The site on this NIPSNAP domain-containing protein from Actinomycetes poses a mixed chemical problem. A helix presents small hydrophobic side chains among charged and polar ones, then runs into a loop of glycine, serine and proline, with strand residues nearby. A binder has to cover the nonpolar surface without stranding the polar groups that surround it.

The target sequence: MLAELRTYTLTADGREPMLRQFEEVSRPIFADIGIVVHGPWLRSLKKGEVFVYVAEFDSPDDRDAKWAAFREHPDWVQAQAREAASGSPGPIAAMETVELSR

The starting design, a 93-residue minibinder: QRLRRVRWSRRARRLYRRILRRIRAGEARSGSEVQQLVLQVVREDAREAKEEAARRFEGEELAEALAEIAEEVEQMAIVLLELLLHYHHHHHQ

The binder meets the site with its second and third helices. Every structure and binding outcome here is computed, not measured. Each mutant is made from, and compared with, the best design so far, which I call the working design.

## R43T and R47Q

On binder helix 2, Arg43 forms a salt bridge with target Glu83, lies against Ala84, Gly87, Ser88 and Pro89, and hydrogen-bonds to the Ser88 backbone. Binder Arg47 rests on target Gly87. The predicted consequence of R43T with R47Q is greatly weakened binding, with no reliable placement on the target. Losing the richer contacts of Arg43 seems the likelier cause, though this mutant cannot separate the edits.

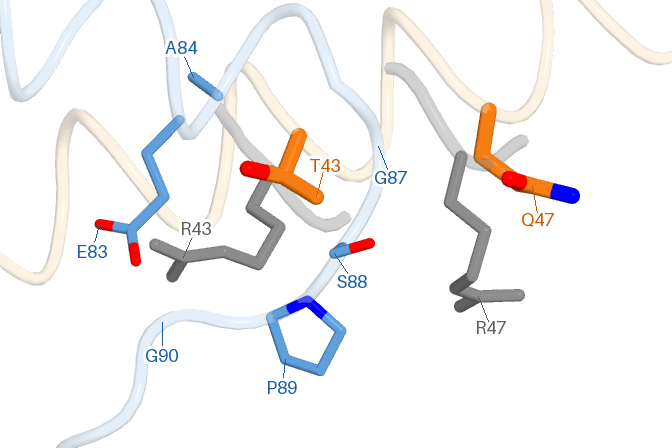
R43T and R47Q near target Glu83, Ala84 and Gly87 to Gly90, with old side chains gray, new ones orange and target residues blue. The close-ups each come from a single predicted structure, whose polar contacts are dashed; the text counts only contacts that most of the models share.

## I78M and L81S

On binder helix 3, Ile78 sits against target Val77 and Ala81, while binder Leu81 only grazes that valine. After I78M and L81S, modelled binding deteriorates sharply, and no dependable complex emerges. A flexible methionine and a small polar serine probably cover this hydrophobic patch poorly, but either could be responsible.

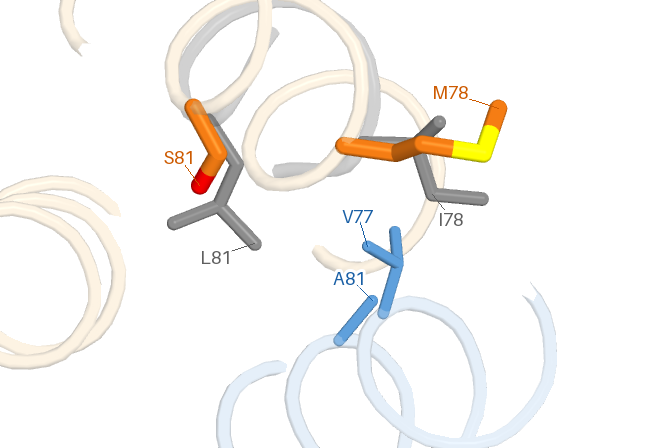
I78M and L81S laid onto the earlier pose, beside target Val77 and Ala81.

## S32D

The edit S32D puts a carboxylate on helix 2, where Ser32 just brushes target Arg6 and Arg71. The computed outcome for binding is an improvement. Asp32 forms salt bridges with these arginines, and that charge pairing apparently outweighs a loss elsewhere, as binder Arg43 gives up its contact with target Gly87 and its hydrogen bond to Ser88. S32D enters the working design.

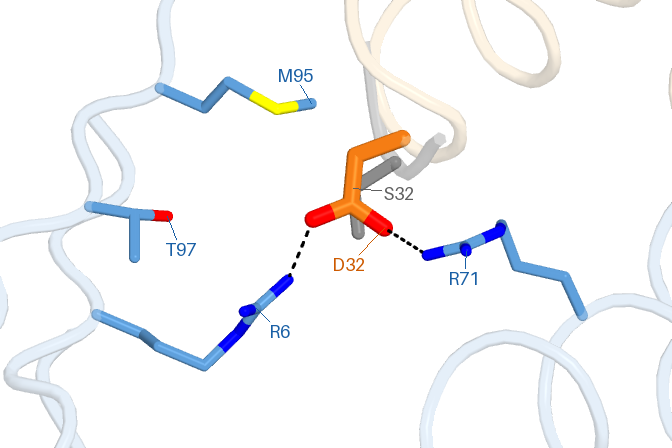
S32D with target Arg6, Arg71, Met95 and Thr97.

## K50I

Lys50, further along binder helix 2, hydrogen-bonds to the backbone of target Ala85 and Ser86. With K50I, binding is expected to fall far below that of the working design, and the binder's position becomes uncertain. The target helix ends here, and helix ends like this expose carbonyls. A lysine amine can satisfy them and isoleucine cannot, which probably explains the loss.

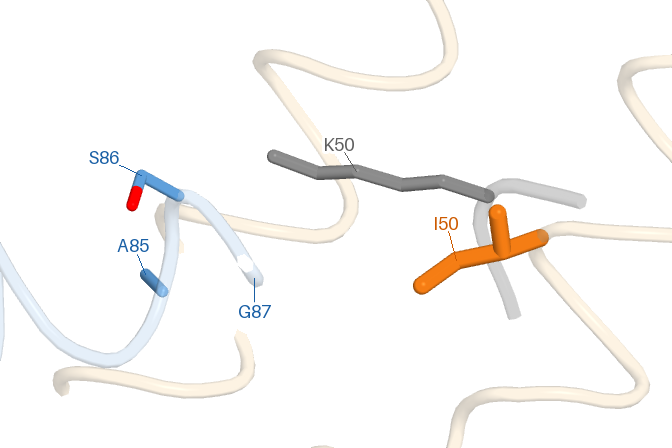
K50I superposed on the earlier pose, with target Ala85, Ser86 and Gly87.

## R43H

In the working design, binder Arg43 pairs with target Glu83 and touches Ala84 and Gly90. The consequence of R43H is much weaker predicted binding, without a trustworthy docking geometry. Histidine is shorter and mostly neutral, so it presumably cannot sustain the salt bridge. This time the loss belongs to position 43 alone.

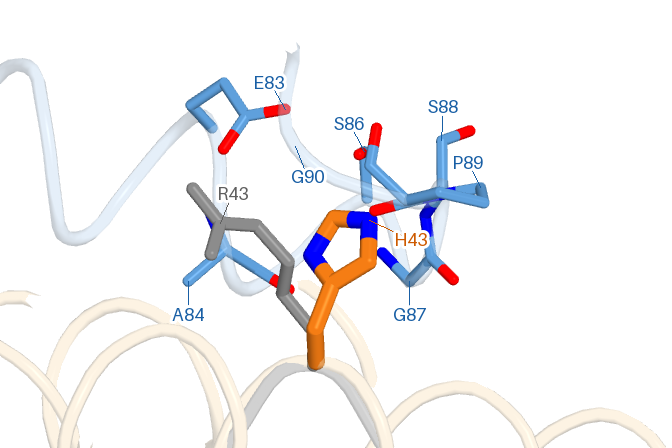
R43H laid onto the earlier pose, facing target Glu83, Ala84 and Ser86 to Gly90.

## E74D

Glu74 on binder helix 3 lies against target Ala81 and Arg82 and forms a salt bridge with the latter. After E74D, computed binding deteriorates severely, leaving no well-defined complex. The charge is the same and only a methylene is gone, so I suspect the position needs enough length to reach the target helix.

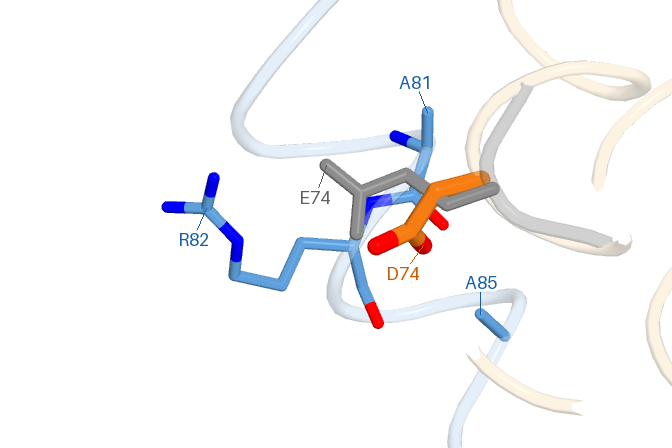
E74D in the earlier pose, with target Ala81, Arg82 and Ala85.

## A70I

The edit A70I enlarges a helix 3 residue that only skims target Ala85. The predicted outcome for binding is a decline. Ile70 makes no more of that contact than alanine does, and the mutant loses ground even though binder Arg43 regains its hydrogen bond to the target Ser88 backbone. The contacts do not explain this result.

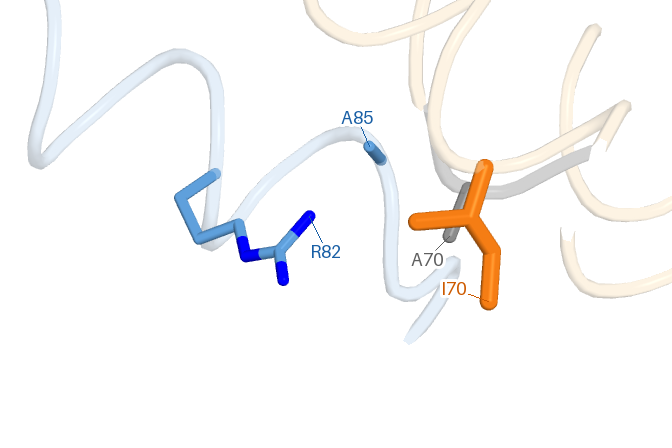
A70I near target Arg82 and Ala85.

## L81K

Binder Leu81 makes only glancing contact with target Val77. With L81K, binding is expected to drop steeply, and no convincing arrangement of the chains appears. So light a contact hardly accounts for that. Perhaps the leucine shelters neighbouring hydrophobic packing or supports the binder's own fold, jobs that suit a polar side chain poorly.

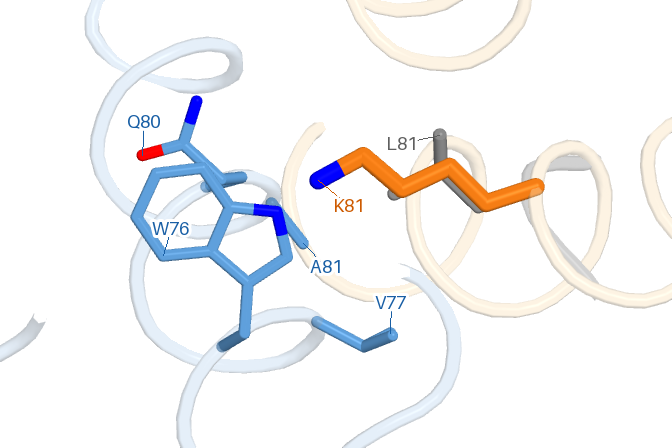
L81K laid onto the earlier pose, with target Trp76, Val77, Gln80 and Ala81.

## Q35W

Gln35 on binder helix 2 nestles against target Arg71 and Trp76, hydrogen-bonding to the arginine's backbone and to the tryptophan. The modelled consequence of Q35W is greatly weakened binding, and the binder cannot be placed with confidence. An indole is probably too large for this spot, and it lacks the amide's ability to both donate and accept hydrogen bonds.

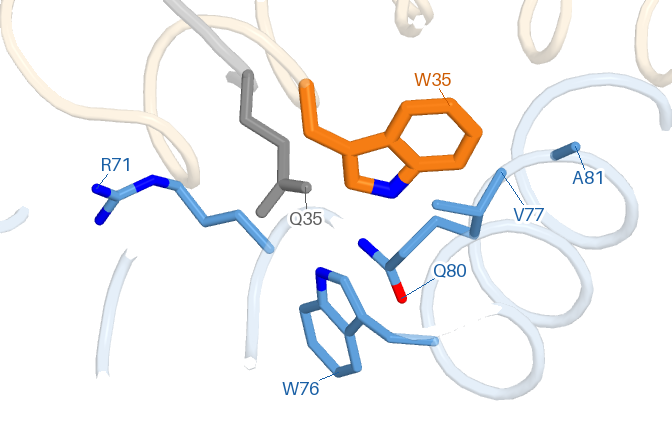
Q35W superposed on the earlier pose, near target Arg71, Trp76, Val77 and Gln80.

## E74W and I78A

Binder Glu74 contacts target Ala81 and pairs with Arg82, while binder Ile78 covers target Val77 and Ala81. After E74W and I78A, predicted binding deteriorates badly. Trp74 keeps the packing but has no salt bridge, and Ala78 scarcely reaches the isoleucine's former partners. Uncovering the hydrophobic patch is a plausible cause, although neither edit is isolated.

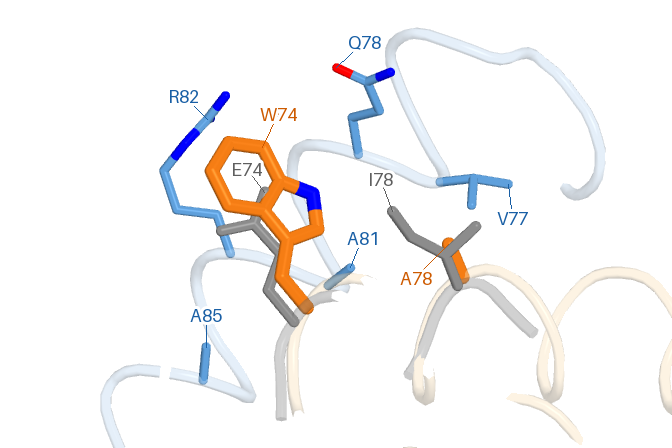
E74W and I78A opposite target Val77, Gln78, Ala81, Arg82 and Ala85.

## Q36F

The edit Q36F replaces a helix 2 glutamine that leans on target Met95. The computed outcome for binding is an improvement. Phe36 keeps that contact and adds target Ile92, while binder Arg43 recovers its packing with target Gly87 and Ser88 and its hydrogen bond to the Ser88 backbone. An aromatic ring likely suits the methionine and isoleucine better than an amide does. Q36F joins S32D in the working design.

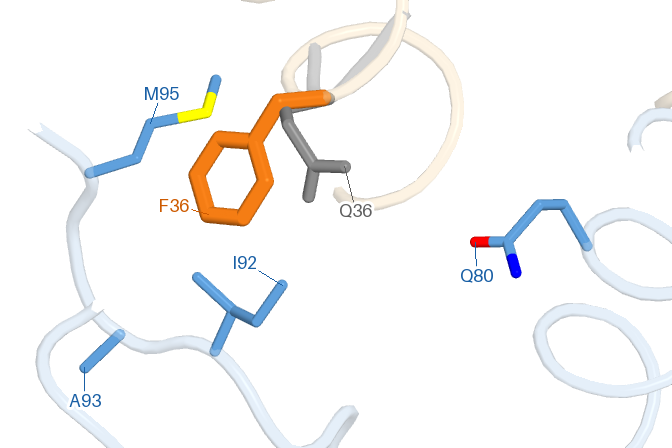
Q36F with target Gln80, Ile92, Ala93 and Met95.

## D32F and V42F

Binder Asp32 pairs with target Arg6 and Arg71, and Val42, also on helix 2, touches target Ala84. With D32F and V42F, binding is expected to decrease greatly. Phe32 lies against target Arg6, Trp67, Phe70 and Arg71, but Phe42 hardly meets Ala84. Binder Gln35 also loses its packing with target Arg71, as does binder Arg43 with Gly87 and Ser88. The new aromatic contacts seem a poor exchange for the salt bridges, and either ring might disturb the fit.

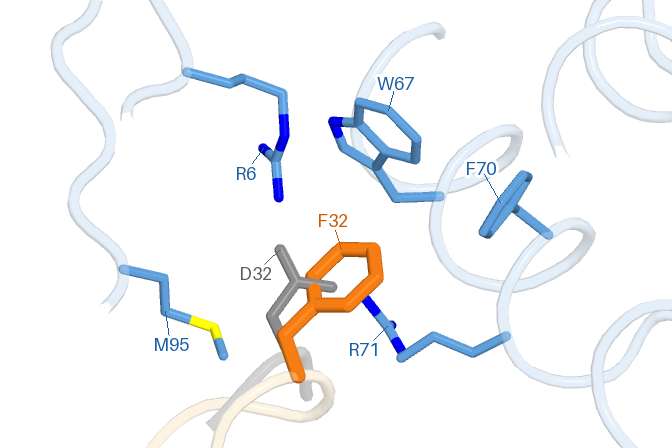
D32F among target Arg6, Trp67, Phe70, Arg71 and Met95.

## K50A and I78E

Binder Lys50 hydrogen-bonds to the backbone of target Ala85 and Ser86 and rests against the serine; binder Ile78 covers target Val77 and Ala81. The predicted consequence of K50A with I78E is far weaker binding, with no reliable bound structure. Both edits are suspect, since an alanine side chain offers no hydrogen bonds and glutamate brings charge to a nonpolar patch.

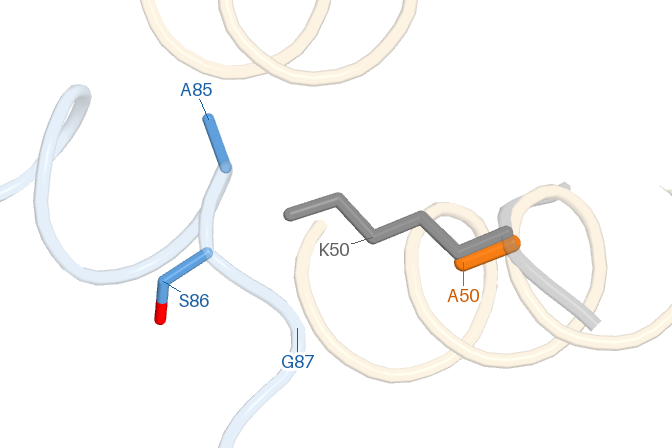
K50A laid onto the earlier pose, beside target Ala85, Ser86 and Gly87.

## R47V

Binder Arg47 lies against Gly87 in the target loop. After R47V, modelled binding remains comparable. Val47 touches the same glycine, suggesting that this contact needs neither the charge nor the length of arginine. The working design keeps Arg47.

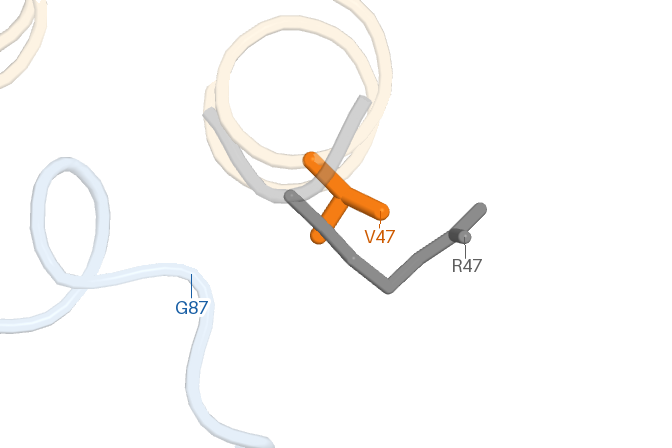
R47V next to target Gly87.

## D32S

The edit D32S restores the original serine where binder Asp32 bridges target Arg6 and Arg71. The predicted outcome for binding is a decline. Ser32 manages a hydrogen bond to Arg6, but the salt bridges are gone. This supports the reading that negative charge is what helps here, and Asp32 stays.

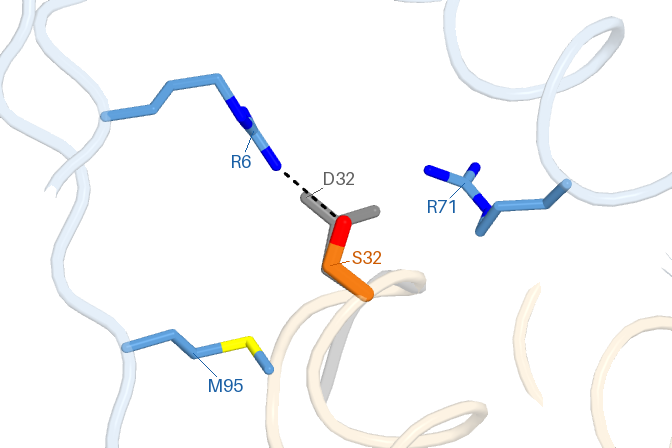
D32S with target Arg6, Arg71 and Met95.

## E33D and E74Y

Glu33 on binder helix 2 grazes target Met95, and binder Glu74 touches target Ala81 while pairing with Arg82. With E33D and E74Y, binding is expected to stay about level with the working design. Asp33 remains marginal, and Tyr74 lies across target Gln78, Ala81 and Arg82. Binder Glu71 takes up a salt bridge with Arg82, and binder Ile78 gains contact with target Gln78. A long side chain at 74 may therefore manage without charge when its neighbours compensate. Neither edit is kept.

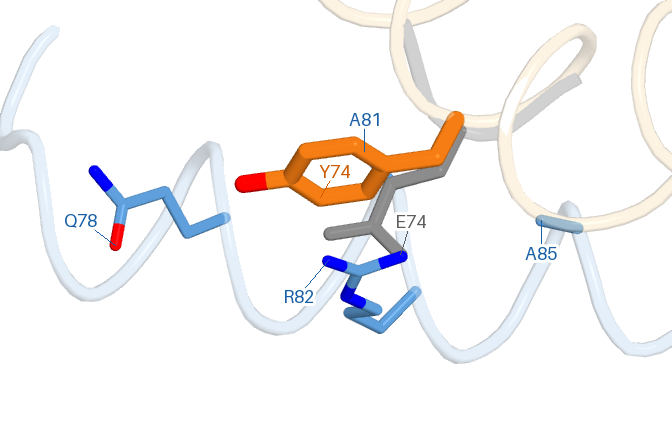
E74Y against target Gln78, Ala81, Arg82 and Ala85.

## L39Q

Leu39 on binder helix 2 rests on target Gln80. The computed consequence of L39Q is weakened binding. Gln39 hydrogen-bonds to target Glu83 and to the side chain and backbone of Gln80, and touches Ala84; binder Leu81 also settles onto target Val77. However, binder Gln35 loses its packing and backbone hydrogen bond with target Arg71. The new bonds probably fail to repay that loss and the cost of desolvating an amide.

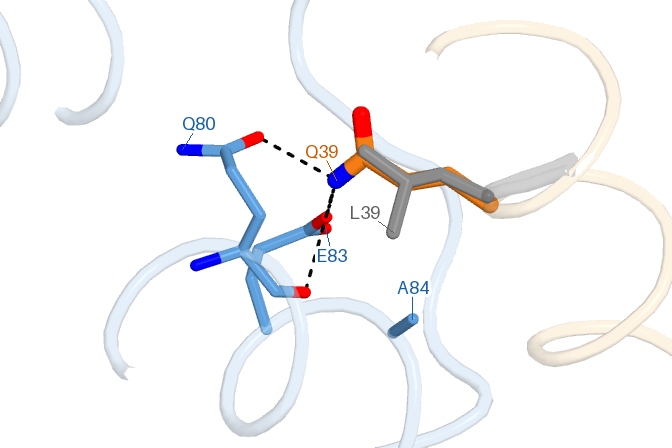
L39Q with target Gln80, Glu83 and Ala84.

## E68A and A70S

The edits E68A and A70S fall on binder helix 3, where Glu68 has no persistent contact with the target and Ala70 only brushes target Ala85. The modelled outcome for binding is an improvement. Ala68 still has no steady partner and Ser70 still skims Ala85, so the contacts offer no explanation, and neither edit can take the credit alone. Both enter the working design.

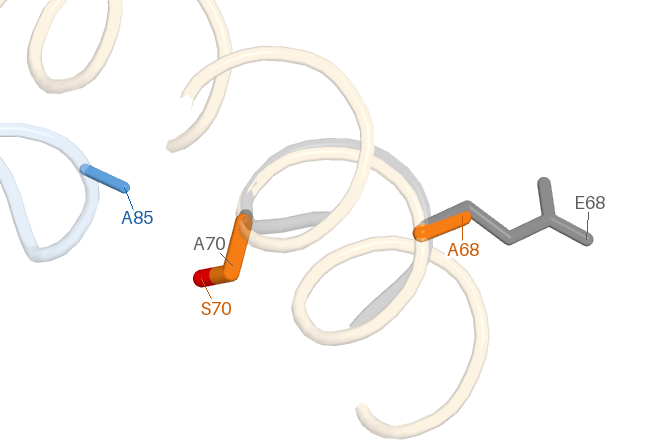
E68A and A70S, with target Ala85.

## R43F and A77S

Binder Arg43 pairs with target Glu83, lies along Ala84 and Gly87 to Pro89, and hydrogen-bonds to the Ser88 backbone. Ala77 on binder helix 3 meets target Ala81. After R43F and A77S, predicted binding deteriorates greatly. The binder docks differently, with Phe43 against target Ala3, His38, Val54, Glu56 and Leu100, and Ser77 against target Trp41. Losing the arginine probably releases the original arrangement, though the serine may contribute.

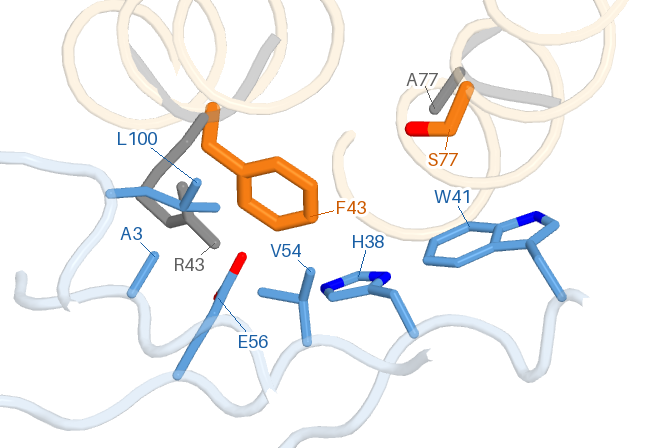
R43F and A77S with the old binder laid onto the new pose, near target Ala3, His38, Trp41, Val54, Glu56 and Leu100.

## The final design

The best design carries S32D, Q36F, E68A and A70S. It is predicted to bind far better than the starting design, and its interface is modelled with confidence.

Its sequence: QRLRRVRWSRRARRLYRRILRRIRAGEARSGDEVQFLVLQVVREDAREAKEEAARRFEGEELAEALAAISEEVEQMAIVLLELLLHYHHHHHQ

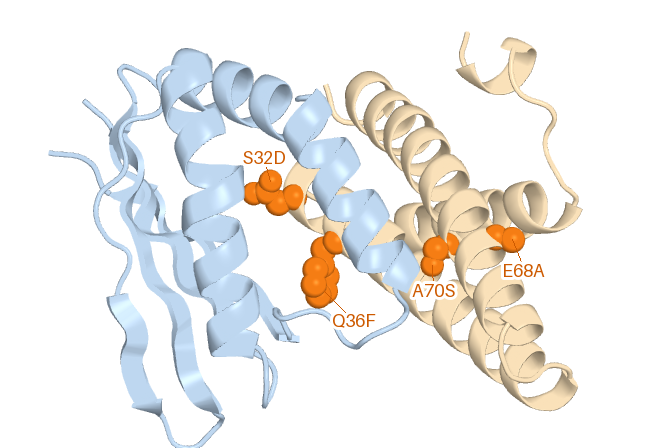
The whole final complex, with the target pale blue, the binder pale orange and the side chains that differ from the start as orange spheres.

## What this target wants

Along binder helix 2, the predictions favor well-matched polar side chains: aspartate at 32 for target Arg6 and Arg71, glutamine at 35 for Trp76 and the Arg71 backbone, arginine at 43 for Glu83 and the following loop, and lysine at 50 for the backbone of Ala85 and Ser86. Between these they favor hydrophobic packing, with binder Phe36 on target Ile92 and Met95, and binder Leu39 on Gln80. Position 47 accepts valine about as well as arginine.

On helix 3, they favor keeping binder Ile78 over target Val77 and Ala81, with binder Leu81 alongside. Position 74 seems to need the reach to meet target Ala81 and Arg82, as glutamate does and, in one paired mutant, tyrosine does. Binder Ala46, Val73 and Ala77 sit against target alanines, and binder Leu85 against target Arg71, though none is tested alone. Binder Ala68 and Ser70 are favored as a pair, for reasons that remain unclear.

The predictions argue against removing the binder's charges at 32, 43 or 50, shortening 74, adding large side chains at 35 or 70, and making 39, 81 or probably 78 polar. Added contacts bring no predicted gain in the mutants where they come at the expense of Gln35's hold on target Arg71.